# A minibinder on the helix and strand of a DUF2241 protein

The surface this binder covers is a helix and a neighboring β-strand on a DUF2241 domain-containing protein from Microbulbifer. The binder, a 90-residue miniprotein, pairs its fourth strand with the target's strand and lays its sheet and first helix against the target's helix.

Target sequence: MNADIRLEELLRTSEPLLCADRCVFCTLQAEQLPVLAGQCLLLVCERDGYSAVLPRELAEREGLASNISLCRITLRQPLDQARAELLVALTSELAHAQITARLTSTPFGHHLFVPEHQAEDALRLLRAIGNRAQYC

Starting binder: DDDDDDNLGARRIRNRDGSPPFVAAYFEEDDDDDDDVADVTLFHLTDDGRLFVSELTLSRDLADELRAYFAGVSDEDRALARRLYDRYRQ

Folding the sequences together gives this model.
Amino acid sequence: MNADIRLEELLRTSEPLLCADRCVFCTLQAEQLPVLAGQCLLLVCERDGYSAVLPRELAEREGLASNISLCRITLRQPLDQARAELLVALTSELAHAQITARLTSTPFGHHLFVPEHQAEDALRLLRAIGNRAQYC
Amino acid sequence: DDDDDDNLGARRIRNRDGSPPFVAAYFEEDDDDDDDVADVTLFHLTDDGRLFVSELTLSRDLADELRAYFAGVSDEDRALARRLYDRYRQ
């Protein structure tokens, strides 16, 4: 049954939440990990170093190279139970709305990182899609 | 018989709203498969020719589902996916 969850129903039950804090993408070196890794919102080991999402204020205090500010939107339902077409449907909706996003999954749900200036539009989109499930 | 790039897939998608009709996927090849996550890049080509890129960090299992979802791509669509990926890397 889990493989048949529609995007509308998934978003209705995931209760999208816009987190209050702002964050940025940064690159980190291995020597910074003992201090910073536990404070990263996302940490990816890559071939040439580490890509991280950090709270904006922390990145500023540490003097890390900055880029645009991001907001995090959380979805409580894990997509690892969802079929691939739901993930593609979600990213297609974001693309149609011209919203740039990075998505990562955890056992507890999914995190969507969007530019700060698109955050309210992204939240409205996700909630609008979920509201369509109520009116079937 | 196909291109030598098994890390590319594509699919034509029709949504209710006229969303991008073509989606390509690049599955990051990693010499070390010990990681329990995988990176996938999706390329959404819109009706007006713009390219939107989504970067996904997923469990290995979900990435494998995506790979299966994008499997069976035609030679023509794989070639388009390759061109989009090459532009992106530039």
């Amino acid at each position: 049954m889990n493989a048949d969850i529609r995007l509308e129903e998934l978003l209705r039950t995931s209760e999208p939440l816009l987190c209050a804090d702002r964050c940025v993408f940064c690159t980190l070196q291995a020597e910074q990990l003992p201090v910073l890794a536990g404070q990263c919102l996302l940490l990816v080991c890559e071939r040439d170093g580490y890509s991280a999402v950090l709270p904006r204020e922390l990145a500023e205090r540490e003097g890390l190279a900055s880029n645009i500010s991001l907001c995090r939107i959380t979805l409580r339902q894990p997509l690892d139970q969802a079929r691939a077409e739901l993930l593609v449907a979600l990213t297609s909706e974001l693309a149609h709305a011209q919203i740039t996003a990075r998505l990562t999954s955890t056992p507890f749900g999914h995190h969507l990182f969007v530019p700060e200036h698109q955050a309210e539009d992204a939240l409205r989109l996700l909630r609008a899609i979920g509201n369509r499930a109520q009116y079937c | 018989d196909d291109d030598d790039d098994d890390n590319l897939g594509a699919r034509r998608i029709r949504n209710r709203d006229g969303s991008p009709p073509f989606v390509a996927a690049y599955f990051e090849e990693d010499d070390d498969d010990d990681d329990d996550v995988a990176d996938v890049t999706l390329f959404h080509l819109t009706d007006d020719g713009r390219l939107f890129v989504s970067e996904l960090t997923l469990s290995r299992d979900l990435a494998d589902e995506l790979r299966a979802y994008f499997a069976g791509v035609s030679d023509e669509d794989r070639a388009l996916a390759r061109r989009l990926y090459d532009r992106y890397r530039q």

All structures and binding effects here come from computation, with none measured in an experiment. Each design makes one substitution in the incumbent, the best binder so far, and is compared with it.

## Along the target's helix

S19I is predicted to leave binding about the same, so the starting binder remains the incumbent. The serine, in a binder loop, has no consistent partner, while isoleucine rests against the target's H96. The added contact brings no clear benefit.

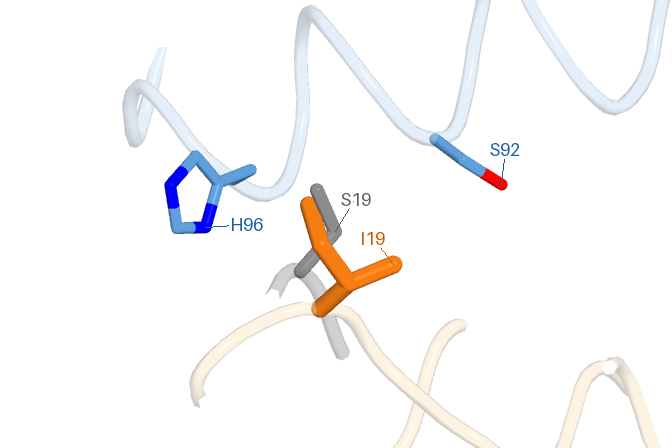
S19I near the target's S92 and H96, with the old side chain in gray, the new one in orange and target residues in blue. Throughout, dashed lines are the polar contacts of just the one model drawn; the text follows the consensus of the predictions, so the two can differ.

Y69R is predicted to impair binding severely. On the binder's first helix, tyrosine covers the target's A84, E85 and V88. Arginine forms a salt bridge with E85, but leaves A84 and V88 and brings its positive charge near the target's R83. The ion pair seems a poor trade for an aromatic ring over nonpolar surface.

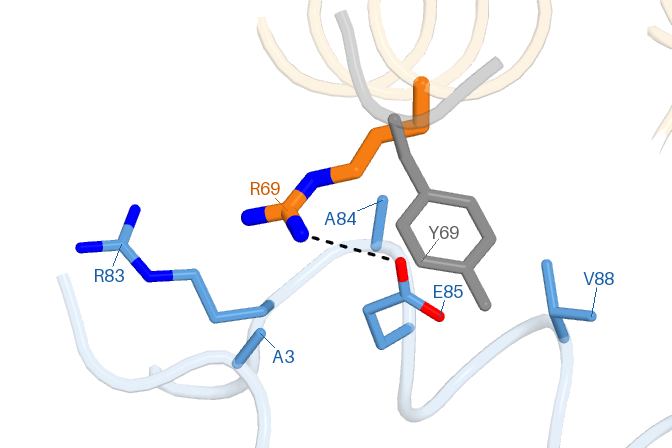
Y69R with the target's A3, R83, A84, E85 and V88.

With E65I, predicted affinity is lower. Glutamate, on the same binder helix, grazes the target's R83 and A84, and isoleucine only grazes A84. Losing a negative charge near R83 may be the cost, and new packing elsewhere, against the target's V88 and L103, does not make up for it.

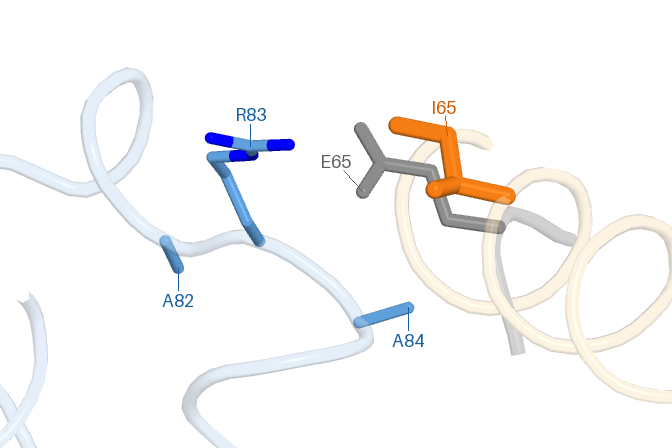
E65I beside the target's A82, R83 and A84.

## The fourth strand and a binder loop

R50S scores about level with the incumbent. The arginine, on the binder's fourth strand, only brushes the target's Q98, and serine makes no lasting contact. The long side chain appears to contribute little.

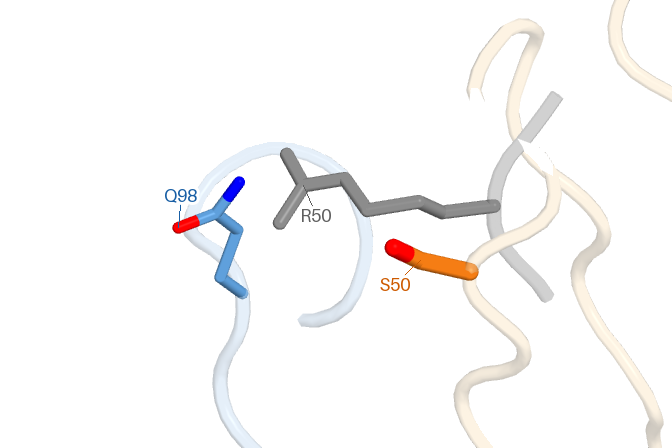
R50S and the target's Q98.

The predicted effect of E55L is neutral. The binder's glutamate forms a salt bridge with the target's R102 and a backbone hydrogen bond with L103. Leucine gives up the salt bridge but still lies against R102, and its backbone pairs with both A101 and L103. The strand pairing, which needs no particular side chain, may matter more than the charge.

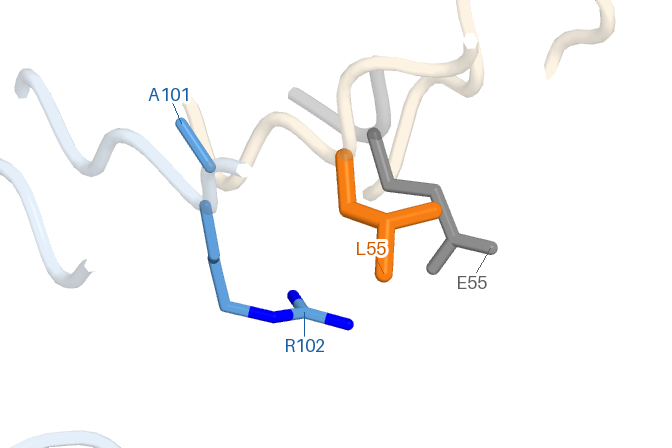
E55L next to the target's A101 and R102.

P20N is predicted to diminish binding. Neither residue at this binder loop position touches the target consistently, so contacts do not explain the loss. Proline restricts the backbone and may help hold the loop in shape.

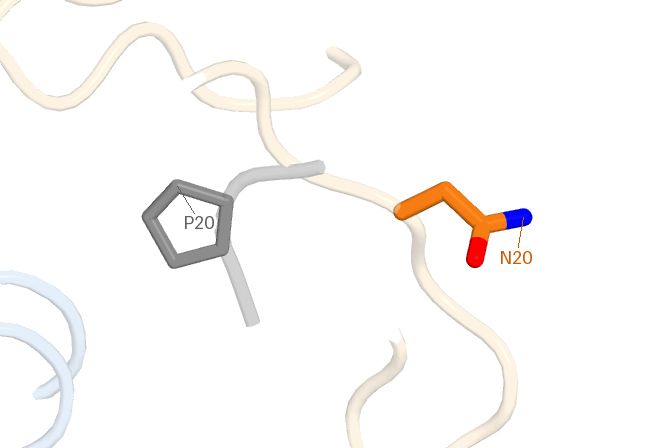
P20N, with the old binder overlaid on the new pose and no target residue near enough to draw.

## Where sheet and helix meet the target

H44R scores far below the incumbent. From the binder's third strand, histidine fits against the target's T91, S92 and A95 and hydrogen-bonds to T91 and S92. With arginine, the complex cannot be modelled reliably. A long, charged side chain plausibly has no room where the compact ring meets the helix.

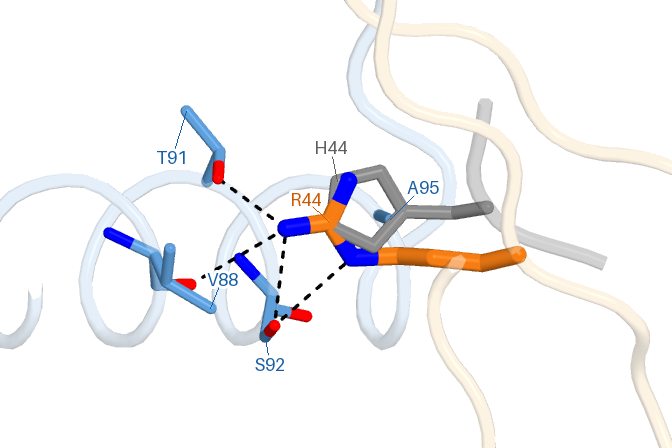
H44R facing the target's V88, T91, S92 and A95.

For Y69H, the predicted effect is negative. Histidine keeps tyrosine's contacts with the target's A84 and E85 but does not reach V88. Arginine also loses V88, which suggests that this binder position benefits from a ring large enough to cover the valine.

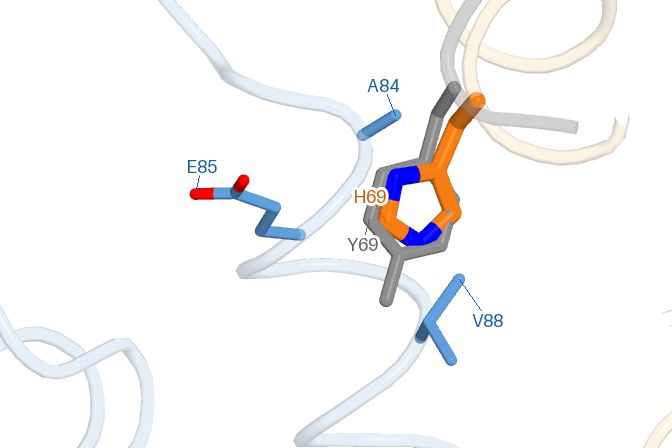
Y69H with the target's A84, E85 and V88.

Predicted affinity is much lower with L66I. Both side chains, on the binder's first helix, touch the target's A84, so the contacts offer no explanation. Isoleucine branches closer to the backbone and is less suited to helices, which could disturb the local fit.

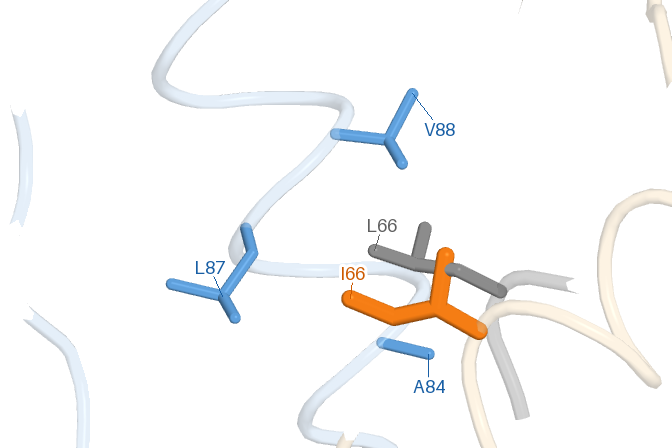
L66I near the target's A84, L87 and V88.

L42Y is predicted to diminish binding sharply. Leucine, on the binder's third strand, sits against the target's T91, while the tyrosine variant has no dependable bound arrangement. The larger ring and its hydroxyl may be too much for the space between sheet and helix.

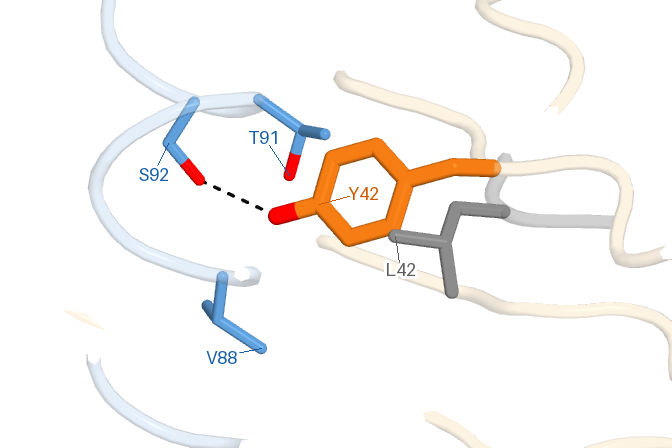
L42Y opposite the target's V88, T91 and S92.

L58F has a strongly negative predicted effect. Leucine on the binder's fourth strand makes a nonpolar contact with the target's L87, and with phenylalanine the binder's placement becomes uncertain. Both residues are hydrophobic, so size or shape is the likelier problem.

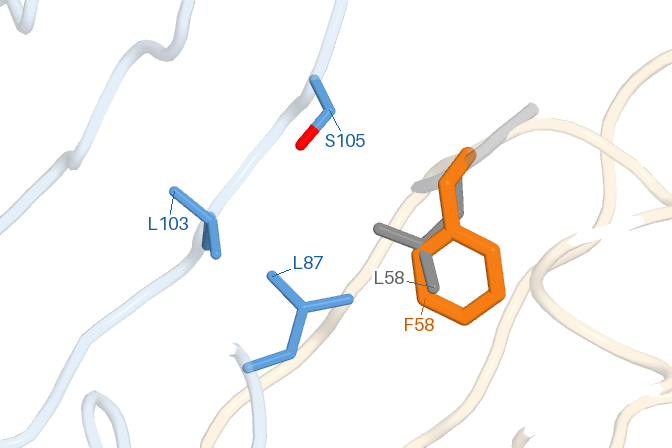
L58F with the target's L87, L103 and S105.

L56F also scores well below the incumbent. This leucine, on the same binder strand, touches the target's T91 and L103 only lightly, whereas phenylalanine presses against both. More contact need not mean a better fit, and the rigid ring may crowd the paired strands.

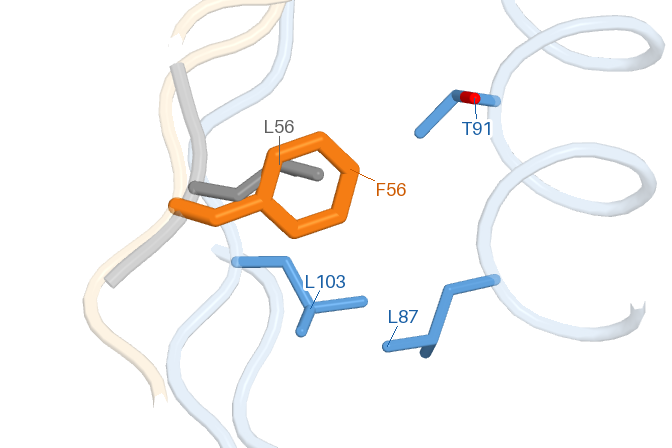
L56F among the target's L87, T91 and L103.

## Around the end of the target's helix

R16L is predicted to boost binding, and this design becomes the incumbent. In the binder's loop, arginine sits near the target's R132, another positive charge. Leucine instead nestles against the target's D4, E93 and I129, and its backbone hydrogen-bonds to E93. The binder's neighboring N15 gains hydrogen bonds to S92 and E93, although binder L42 loses its packing on the target's T91 and binder H44 its hydrogen bond there. Relief of repulsion and a better-seated loop probably both help.

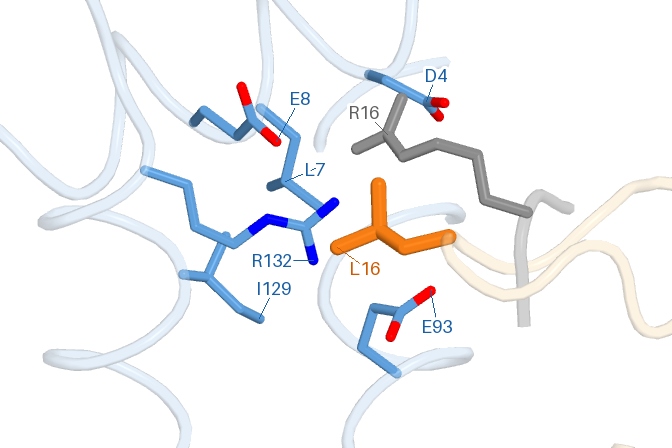
R16L with the target's D4, L7, E8, E93, I129 and R132.

F52V is predicted to improve binding and joins R16L in the incumbent. Phenylalanine on the binder's fourth strand contacts the target's A95 and Q98. Valine keeps both and adds T100. Farther away, binder E65 gains a hydrogen bond to the backbone of the target's A84, while binder Y69 loses touch with that alanine. A smaller side chain well suited to strands may let the sheet settle more comfortably.

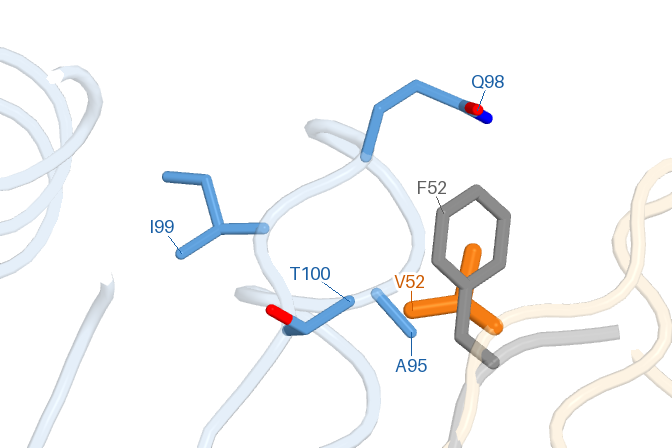
F52V against the target's A95, Q98, I99 and T100.

R50K leaves predicted affinity essentially unchanged and is not kept. In the current incumbent, the binder's arginine lies against the target's Q98 and hydrogen-bonds to it. Lysine retains only the packing. Together with the serine result, this suggests a tolerant position.

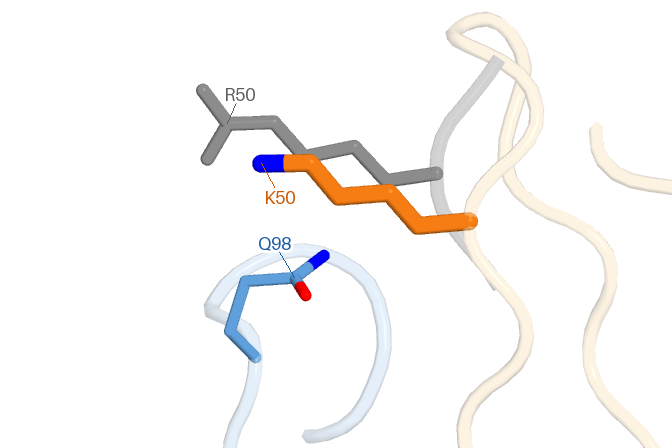
R50K beside the target's Q98.

## The third strand and the binder loop

D39L scores much like the incumbent, which stays in place. Aspartate on the binder's third strand is close to the target's E46, also negative. Leucine removes that pairing and contacts the target's V44 and E46. The chemistry resembles R16L, but the repulsion here may be weak, perhaps screened by water.

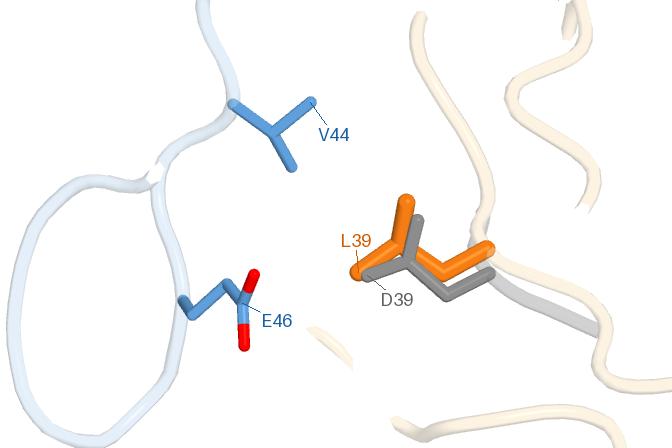
D39L near the target's V44 and E46.

The predicted effect of D17N is negative. Both residues in this binder loop touch and hydrogen-bond to the target's H96. The visible change is at the binder's N15, which trades its hydrogen bonds with the target's S92 and E93 for one with H96. Aspartate may help hold the loop so that N15 faces the helix.

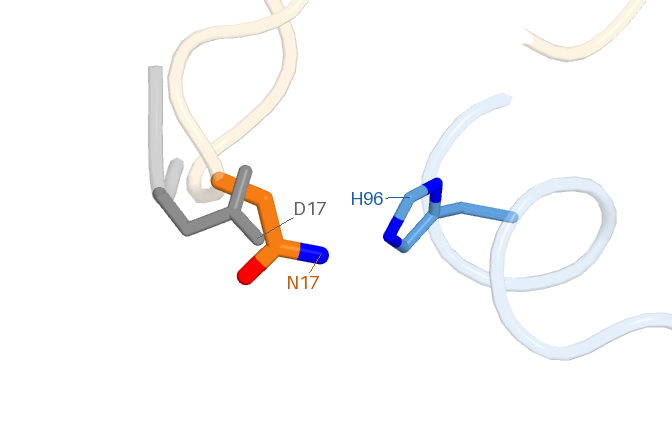
D17N and the target's H96.

T46L is predicted to make little difference to binding and is not carried forward. Threonine and leucine on the binder's third strand both merely skim the target's A95, H96 and Q98. The binder's V52 loses contact with Q98, and its E65 loses the hydrogen bond to A84, with no clear penalty.

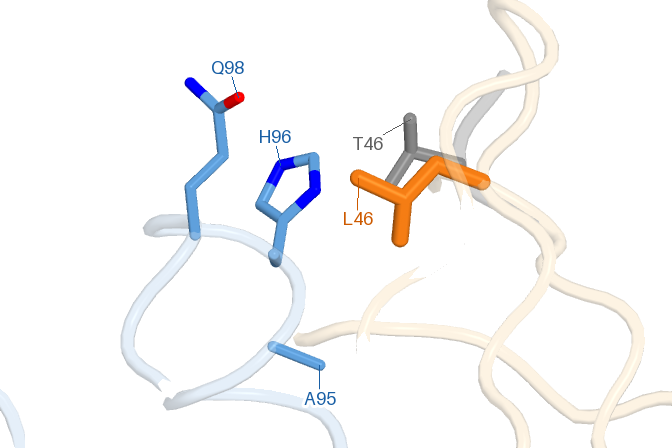
T46L near the target's A95, H96 and Q98.

With L16G, predicted affinity is lower. In the incumbent, the binder's leucine touches the target's D4, E93, I129 and R132. Glycine holds none of these, and the backbone bond to E93 disappears along with binder N15's bonds to S92 and E93. The binder's L42 and H44 regain their earlier interactions with the target's T91. Since glycine is also uncharged, leucine seems to do more than remove repulsion: it likely anchors the loop.

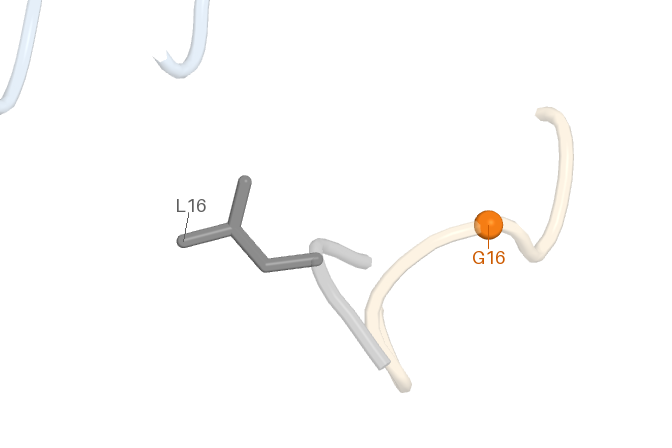
L16G, with the old binder overlaid on the new pose and no target residue within drawing range.

## The complex as a whole

The best design is R16L/F52V. It scores far above the starting binder in predicted binding, and its interface is modelled with confidence.

Final binder: DDDDDDNLGARRIRNLDGSPPFVAAYFEEDDDDDDDVADVTLFHLTDDGRLVVSELTLSRDLADELRAYFAGVSDEDRALARRLYDRYRQ

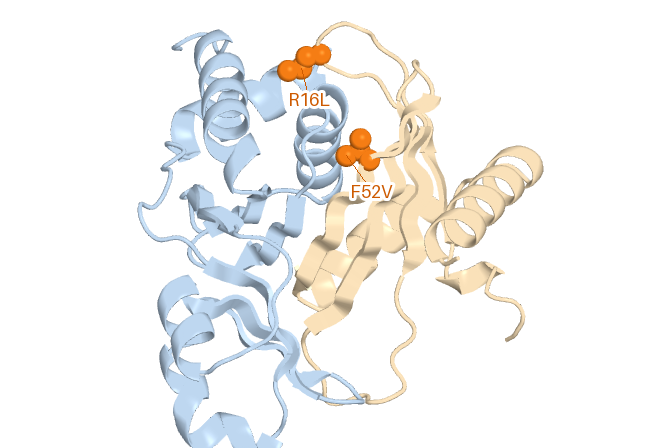
The whole final complex, with the target in pale blue, the binder in pale orange and the side chains changed by R16L/F52V as orange spheres.

## What this target wants

The predictions favor a binder loop anchored at position 16 by a nonpolar side chain such as leucine, reaching the target's I129 and E93. An arginine near the target's R132 does less well, as does glycine. The loop is best left with D17 and P20, and with N15 placed to bond to the target's S92 and E93.

In the binder's sheet, they favor compact side chains: valine at 52, histidine at 44 and leucines at 42, 56 and 58. Avoid aromatic rings at those leucine sites and arginine at 44. Backbone pairing of binder residues 55 and 57 with the target's strand around L103 is worth preserving, while the side chains at 19, 39, 46, 50 and 55 tolerate the substitutions tried.

On the binder's helix, the predictions favor tyrosine at 69 to cover the target's V88, leucine over isoleucine at 66, and glutamate at 65, which forms a salt bridge with the target's R83 in the best design. Throughout, they favor side chains that fit the available space, and extra bulk or contact alone is no reason to expect tighter binding.